The target is a STAS domain-containing protein.

Target sequence: MTADAGLPILRLGDILISGLLSDLDDTTALRFTDELTTRISDESIRGVILDISRLEIIDSFVARVLMQLAATGRLLGARMIVAGMRPAVAITLSELGLRLTGVQTALNAEQAMELLGWRRPAEAAEEAPHAS

Starting nanobody, numbered sequentially rather than by an antibody scheme: QVQLQESGGGLVQPGGSLRLSCAASGDIIYIFLMGWYRQAPGHQRELVAVKLNENHVKYTESVKGRFTISRDNARKMVYLQMNSLKPEDTAVYYCNANVIYRRGGKSGLDDYWGQGTQVTVSS

Predicted complex (target, then binder):
Amino acid sequence: MTADAGLPILRLGDILISGLLSDLDDTTALRFTDELTTRISDESIRGVILDISRLEIIDSFVARVLMQLAATGRLLGARMIVAGMRPAVAITLSELGLRLTGVQTALNAEQAMELLGWRRPAEAAEEAPHAS
Amino acid sequence: QVQLQESGGGLVQPGGSLRLSCAASGDIIYIFLMGWYRQAPGHQRELVAVKLNENHVKYTESVKGRFTISRDNARKMVYLQMNSLKPEDTAVYYCNANVIYRRGGKSGLDDYWGQGTQVTVSS
Repeated sequence: MTADAGLPILRLGDILISGLLSDLDDTTALRFTDELTTRISDESIRGVILDISRLEIIDSFVARVLMQLAATGRLLGARMIVAGMRPAVAITLSELGLRLTGVQTALNAEQAMELLGWRRPAEAAEEAPHAS
Repeated sequence: QVQLQESGGGLVQPGGSLRLSCAASGDIIYIFLMGWYRQAPGHQRELVAVKLNENHVKYTESVKGRFTISRDNARKMVYLQMNSLKPEDTAVYYCNANVIYRRGGKSGLDDYWGQGTQVTVSS
């Protein structure tokens, strides 16, 4: 029911956070990936957390979208972490023969932030080595 | 079904230029990423260039400034203009595309590879 819950891309420091729902279609996948690519490039993002805790069922299309997002992130120098993968989804991926090669996973968004080394921003202070 | 066809490879002297083309055909809804990889003998396949979206491209460092990727969405083509070629650029160049396609009323996403085109830079 939350129509745009899988589309909003929120920013926390140099990390983007978003989520996916079960009814991902090709139009939504195209828009989401294009927006994510643009945001990572233009905002110097180092990490992206994709929360899939609301994803109950996965098929090969959604799995390949996840792999594509991770590949895009790597090409742009950002780490993609998939958070909240349910056991049933993981089993289905294995049964489909789909390895999420190059995709890090985390139990939840909090662990994903920890894996990215998230710290409270001190950017208002003297810590401004953003260049590069 | 979905097929990728490369063309434009060949033998060229150092400092020369070549333009590679890759045509995608089949029951395609959209081509998501389209780009080029290469593989030299005894080496792993490596990224050369990829068109990420309308405004963003990625090149491997060794070709920046010498190679230019471009895309014609209407004709489902991607091009690689290769200038100032060096012997180190000798490889088989493969077109790769991530394609959203239609199958029995359902959408699918998969990546496809061409058969490759040889580029040889030699005196």

All structures and binding outcomes here are computed predictions, not measurements.

With phenylalanine in place of Ile29 (CDR1) and arginine in place of Asn55 (CDR2), the predicted outcome is improved engagement of the target. Phe29 rests against the target's Asp26, which isoleucine only grazes, and Arg55 turns an idle position into a salt bridge with the target's Asp42. Elsewhere, the binder's Arg102 pairs with Asp26 and its Leu52 reaches the target's Thr37, while its Leu33 slips away from the target's Gln68. Either mutation could be responsible, and both enter the baseline, the best design so far.

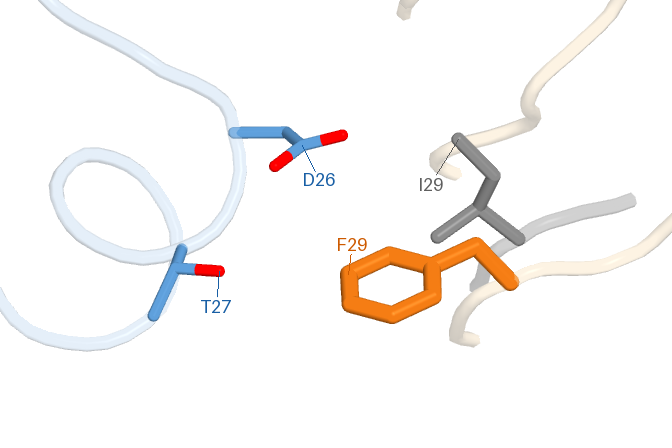
Phenylalanine (orange) in place of Ile29 (gray), with the target's Asp26 and Thr27 (blue). In every panel, a dashed line is a polar contact in that particular model; the description keeps to bonds found in a majority of the models.

If you put glutamate in place of Leu33 (CDR1), predicted binding goes down sharply. Leucine only brushes the target's Gln68 and Thr72, yet the variant has no reliable pose. A charge may be costly at this edge of the interface.

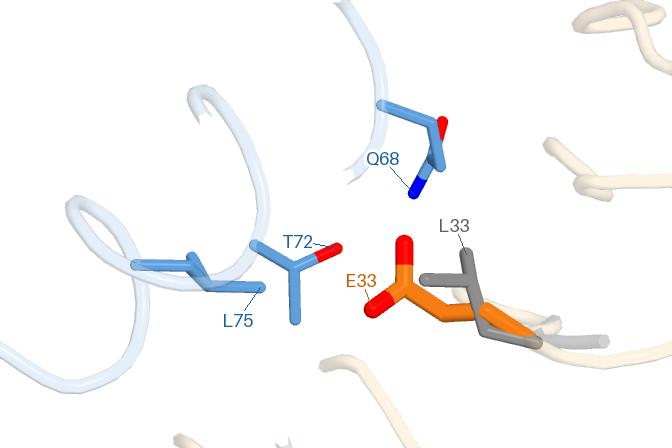
Glutamate in place of Leu33, overlaid on the baseline pose, with the target's Gln68, Thr72 and Leu75.

Tryptophan in place of Leu109 (CDR3) likely leaves complex formation about the same. Both side chains lie against the target's Phe61 and Val65. The larger ring adds the target's Ala29, Thr33 and Gln68 but gives up Arg64, and the binder's Asn98 stops packing against Gln68. Gains and losses seem to cancel, and leucine stays.

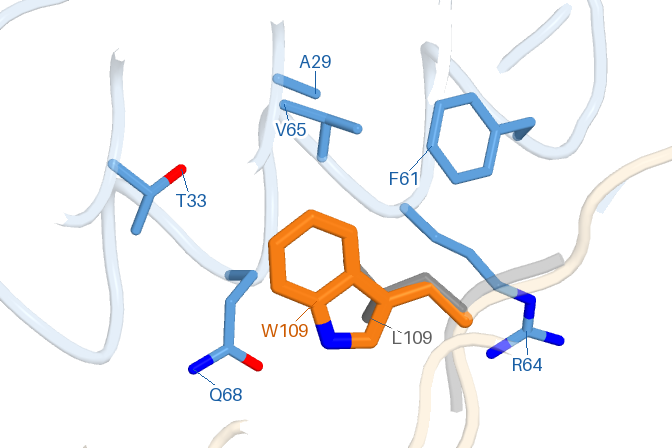
Tryptophan in place of Leu109, with the target's Ala29, Thr33, Phe61, Arg64, Val65 and Gln68.

The computed verdict on leucine in place of Phe29 is greatly reduced binding. Phenylalanine sits against the target's Asp26, whereas the leucine variant cannot be placed with confidence. A flat ring may suit this surface better than a branched chain, although the starting design does dock with isoleucine here.

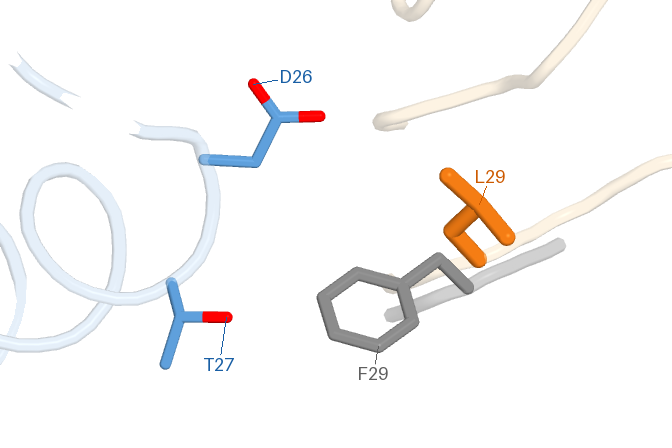
Leucine in place of Phe29, with the target's Asp26 and Thr27.

Tyrosine in place of Asn98 (CDR3) produces much looser predicted binding than the baseline. Asparagine touches the target's Gln68 and hydrogen-bonds to it, a natural pairing of two amides. No dependable pose emerges with tyrosine, which may be too bulky to reproduce that arrangement.

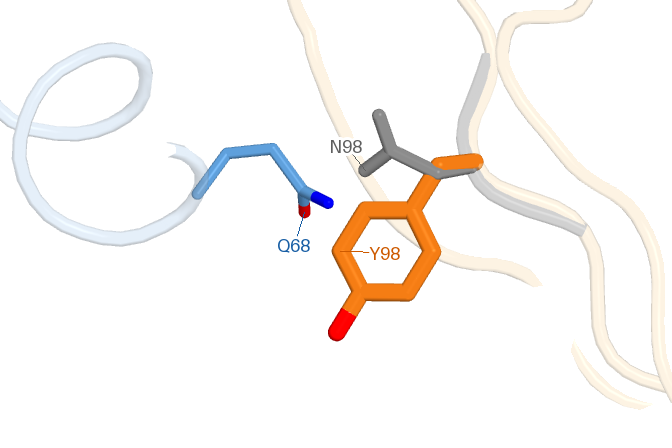
Tyrosine in place of Asn98, overlaid on the baseline pose, with the target's Gln68.

For alanine in place of Ser107 (CDR3), the modelled outcome is a large loss of engagement. Serine nestles against the target's Asp26 and Phe61 and hydrogen-bonds to the aspartate. Alanine lacks only the hydroxyl, yet its pose is uncertain, which suggests that this bond helps anchor the loop.

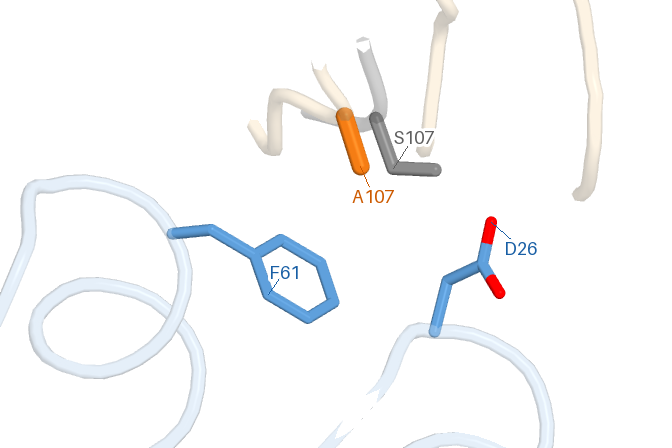
Alanine in place of Ser107, with the target's Asp26 and Phe61.

If you put valine in place of Ile100 and arginine in place of Ser107, both in CDR3, expected binding drops steeply. Ile100 has only a glancing contact with the target's Asp26, while Ser107 supplies the hydrogen bond to it. The variant finds no convincing pose. Arginine could pair with aspartate in principle but may be too long here, and valine's share of the loss is unknown.

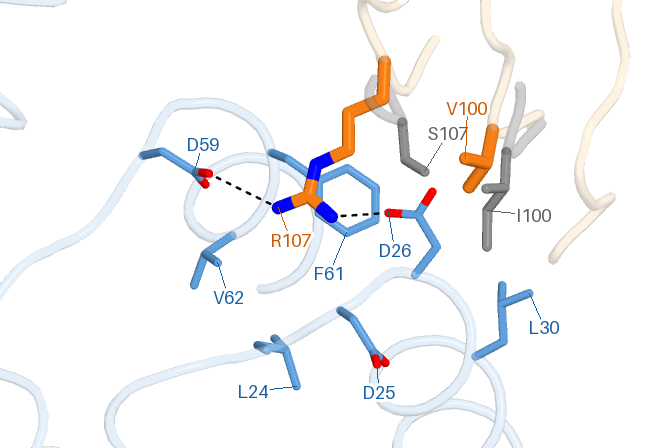
Arginine in place of Ser107 and valine in place of Ile100, with target residues including Asp26, Leu30 and Phe61.

Glutamine in place of Phe32 (CDR1) likely disfavors complex formation. The ring covers the target's Leu30 and Thr33 on the face of a helix, and with glutamine the docking becomes uncertain. A polar amide is probably a poor partner for this largely nonpolar patch.

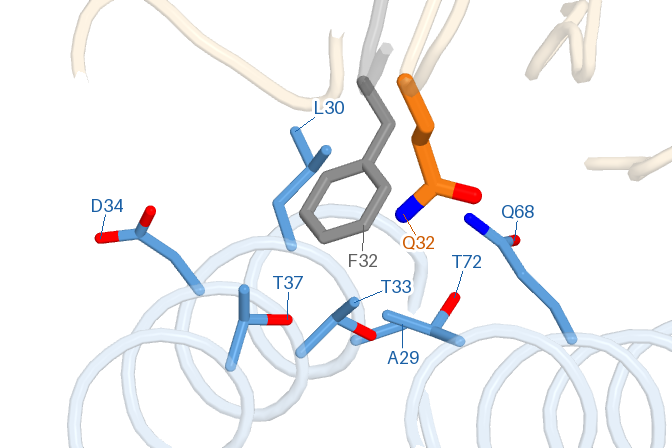
Glutamine in place of Phe32, with target residues including Leu30, Thr33 and Gln68.

The predicted verdict on proline in place of His56 (CDR2) with tyrosine in place of Asp111 (CDR3) is much weaker binding. Histidine lies against the target's Thr38 and Ser41 and hydrogen-bonds to Ser41 and Asp42, while the binder's Asp111 has no lasting contact. The variant yields no trustworthy pose. Proline may distort the loop, but tyrosine could also contribute.

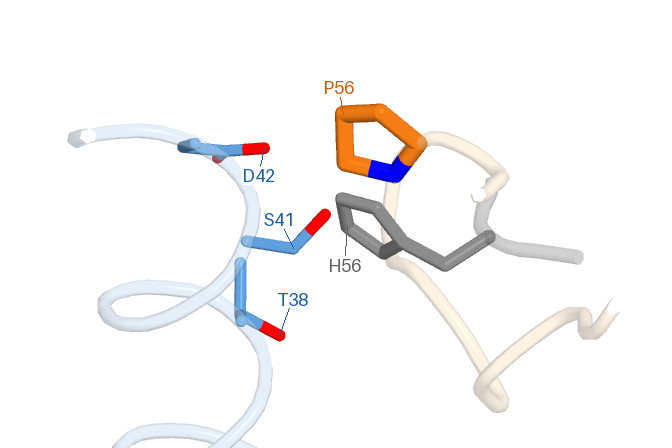
Proline in place of His56, with the target's Thr38, Ser41 and Asp42.

Valine in place of His56 produces far tighter predicted binding than the baseline. It gives up histidine's hydrogen bonds and the contact with the target's Thr38, keeps Ser41, and adds Thr37 and Leu76. A compact hydrophobic fit appears to be worth more here than those bonds, so their loss alone is unlikely to explain the proline variant. Val56 joins the baseline.

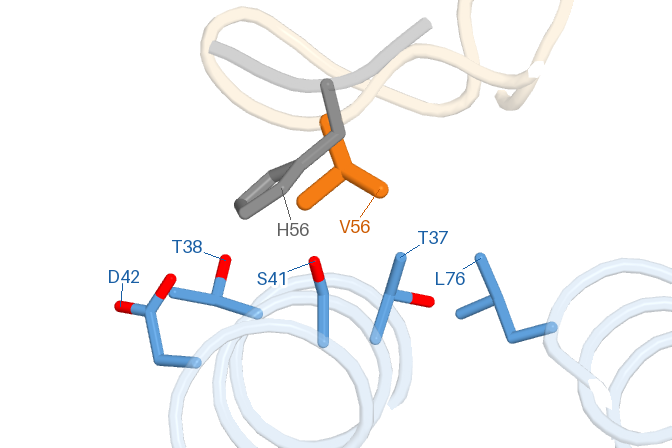
Valine in place of His56, with the target's Thr37, Thr38, Ser41, Asp42 and Leu76.

With leucine in place of Tyr30 (CDR1) and arginine in place of Leu52 (CDR2), the computed outcome is a major loss of engagement. In the baseline, Tyr30 leans on the target's Leu30, and Leu52 on the target's Thr37 and Thr72. The variant has no well-defined pose. Burying a charge at position 52 is a plausible cause, though the missing ring may matter too.

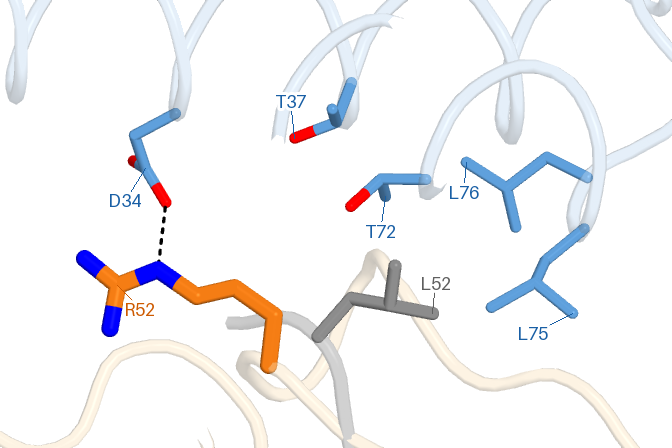
Arginine in place of Leu52, with the target's Asp34, Thr37, Thr72, Leu75 and Leu76.

If you put valine in place of Ile28 and serine in place of Phe29, both in CDR1, modelled binding goes down. Position 28 makes no persistent contact either way, and serine loses the ring's contact with the target's Asp26. New packing by the binder's Asn53 on the target's Asp34, and by its Ile100 on the target's Leu30 and Phe61, does not compensate. Like the leucine variant, this points to a preference for the ring, though not simply for size, since the serine variant still docks.

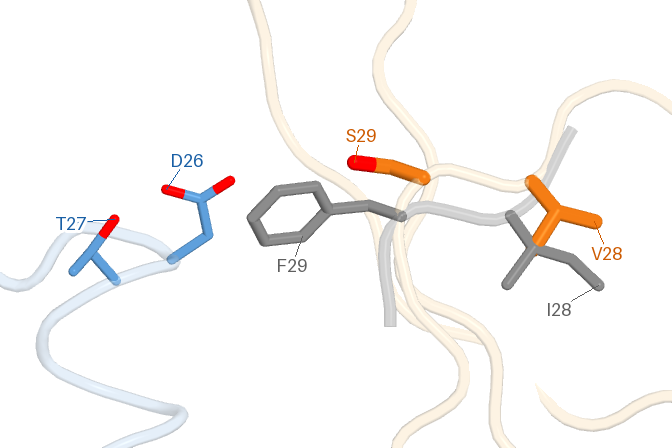
Serine in place of Phe29 and valine in place of Ile28, with the target's Asp26 and Thr27.

Leucine in place of Phe32, together with phenylalanine in place of Gly108 (CDR3), likely favors complex formation. Leu32 keeps hold of the target's Leu30 but lets go of Thr33. Phe108, like glycine, only skims the target's Phe61, although the binder's Ile100 now settles against that ring. A subtle reshaping of CDR3 is possible, but neither mutation can be credited alone. Both are carried forward.

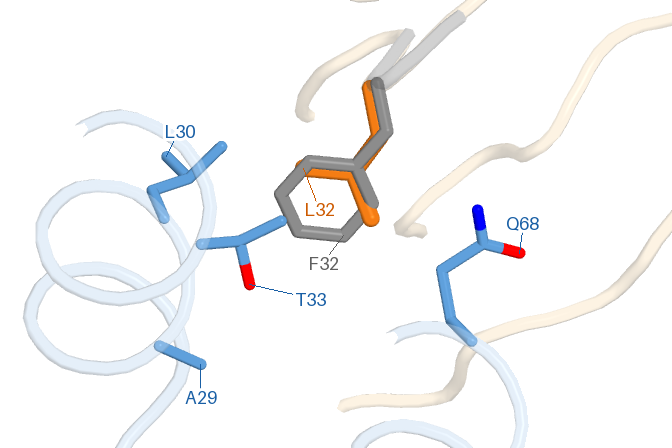
Leucine in place of Phe32, with the target's Ala29, Leu30, Thr33 and Gln68.

The verdict on serine in place of Leu32 with leucine in place of Arg55 is strongly reduced predicted binding. The pair removes a hydrophobic partner for the target's Leu30 and the salt bridge to its Asp42, and no reliable pose remains. Their shares cannot be separated, but the result agrees with the glutamine variant in suggesting that position 32 needs a nonpolar side chain.

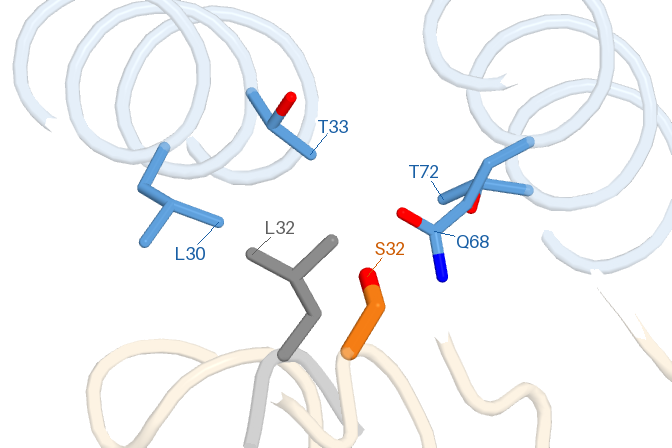
Serine in place of Leu32, with the target's Leu30, Thr33, Gln68 and Thr72.

Valine in place of Leu33 with tyrosine in place of Phe108 produces predicted binding roughly equivalent to the baseline. Old and new side chains alike make only faint contact, position 33 with the target's Gln68 and position 108 with its Phe61. Conservative changes at these fringes seem to matter little, and neither is adopted.

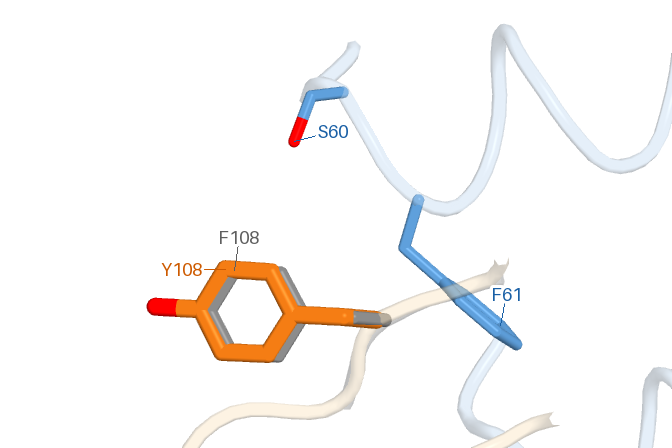
Tyrosine in place of Phe108, with the target's Ser60 and Phe61.

For alanine in place of Met34 (CDR1), the expected outcome is little change in engagement. Neither side chain has a stable contact with the target, but others shift. The binder's Val50 meets the target's Leu75 and its Lys58 hydrogen-bonds to that residue's backbone, while its Leu32 and Ile100 lose the target's Leu30 and Phe61, respectively. The trade looks even, and methionine stays.

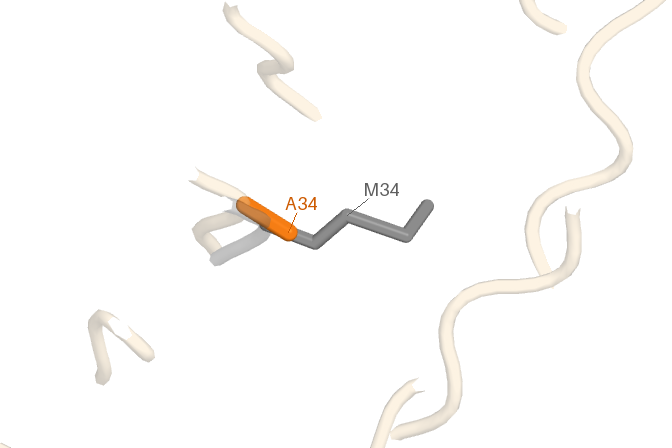
Alanine in place of Met34, with no target residue close enough to be drawn.

If you put tyrosine in place of Phe108 on its own, predicted binding essentially stays put. Either ring merely grazes the target's Phe61, and the added hydroxyl finds no partner on the target. The baseline keeps phenylalanine.

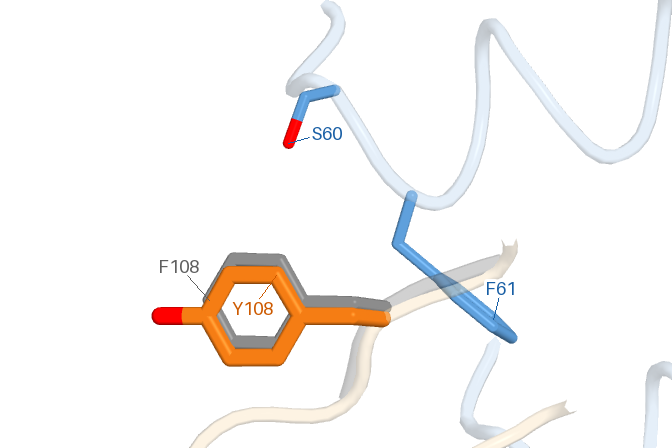
Tyrosine in place of Phe108 as a single mutation, with the target's Ser60 and Phe61.

The best design overall carries Phe29, Leu32, Arg55, Val56 and Phe108. It is predicted to bind far better than the start, with a confidently modelled interface.

Final sequence: QVQLQESGGGLVQPGGSLRLSCAASGDIFYILLMGWYRQAPGHQRELVAVKLNERVVKYTESVKGRFTISRDNARKMVYLQMNSLKPEDTAVYYCNANVIYRRGGKSFLDDYWGQGTQVTVSS

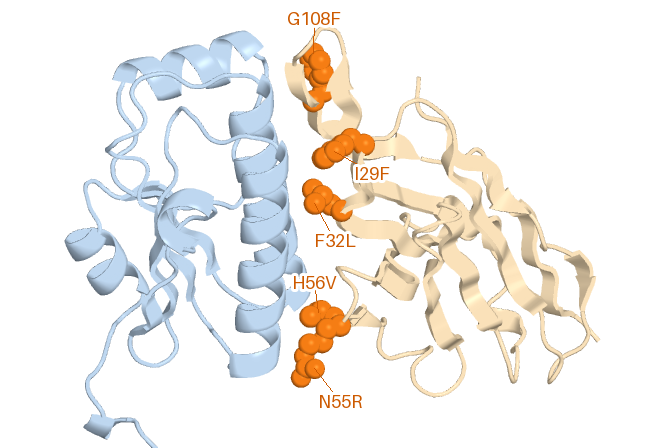
The whole final complex, with the target pale blue, the binder pale orange and side chains that differ from the start as orange spheres.

The predictions favor a binder that covers this target's helices with hydrophobic side chains and meets its charged and polar residues with matched partners. CDR1 does best with an aromatic ring at 29, over the target's Asp26, Thr27 and Leu30, and a nonpolar residue at 32, which joins Tyr30 on the target's Leu30. In CDR2, Leu52 and a compact valine at 56 share the target's Thr37 and Leu76, with valine giving the clearest gain from a single mutation. In CDR3, Ile100 and either leucine or tryptophan at 109 cover the target's Phe61.

Among polar contacts, the predictions most clearly favor a small hydroxyl at binder position 107 for the target's Asp26 and an amide at 98 for its Gln68. The binder's Arg55, Arg102 and Asp110 form salt bridges with the target's Asp42, Asp26 and Arg64, respectively, and its Asn53 hydrogen-bonds to the target's Asp34 and Thr38, though none of these four is tested alone.

In the binder, the predictions argue against losing the ring at 29 or the hydroxyl at 107, and against a polar residue at 32, a negative charge at 33 or a bulky ring at 98. Arginine at 52 and proline at 56 are also suspect, but only on the evidence of paired mutations.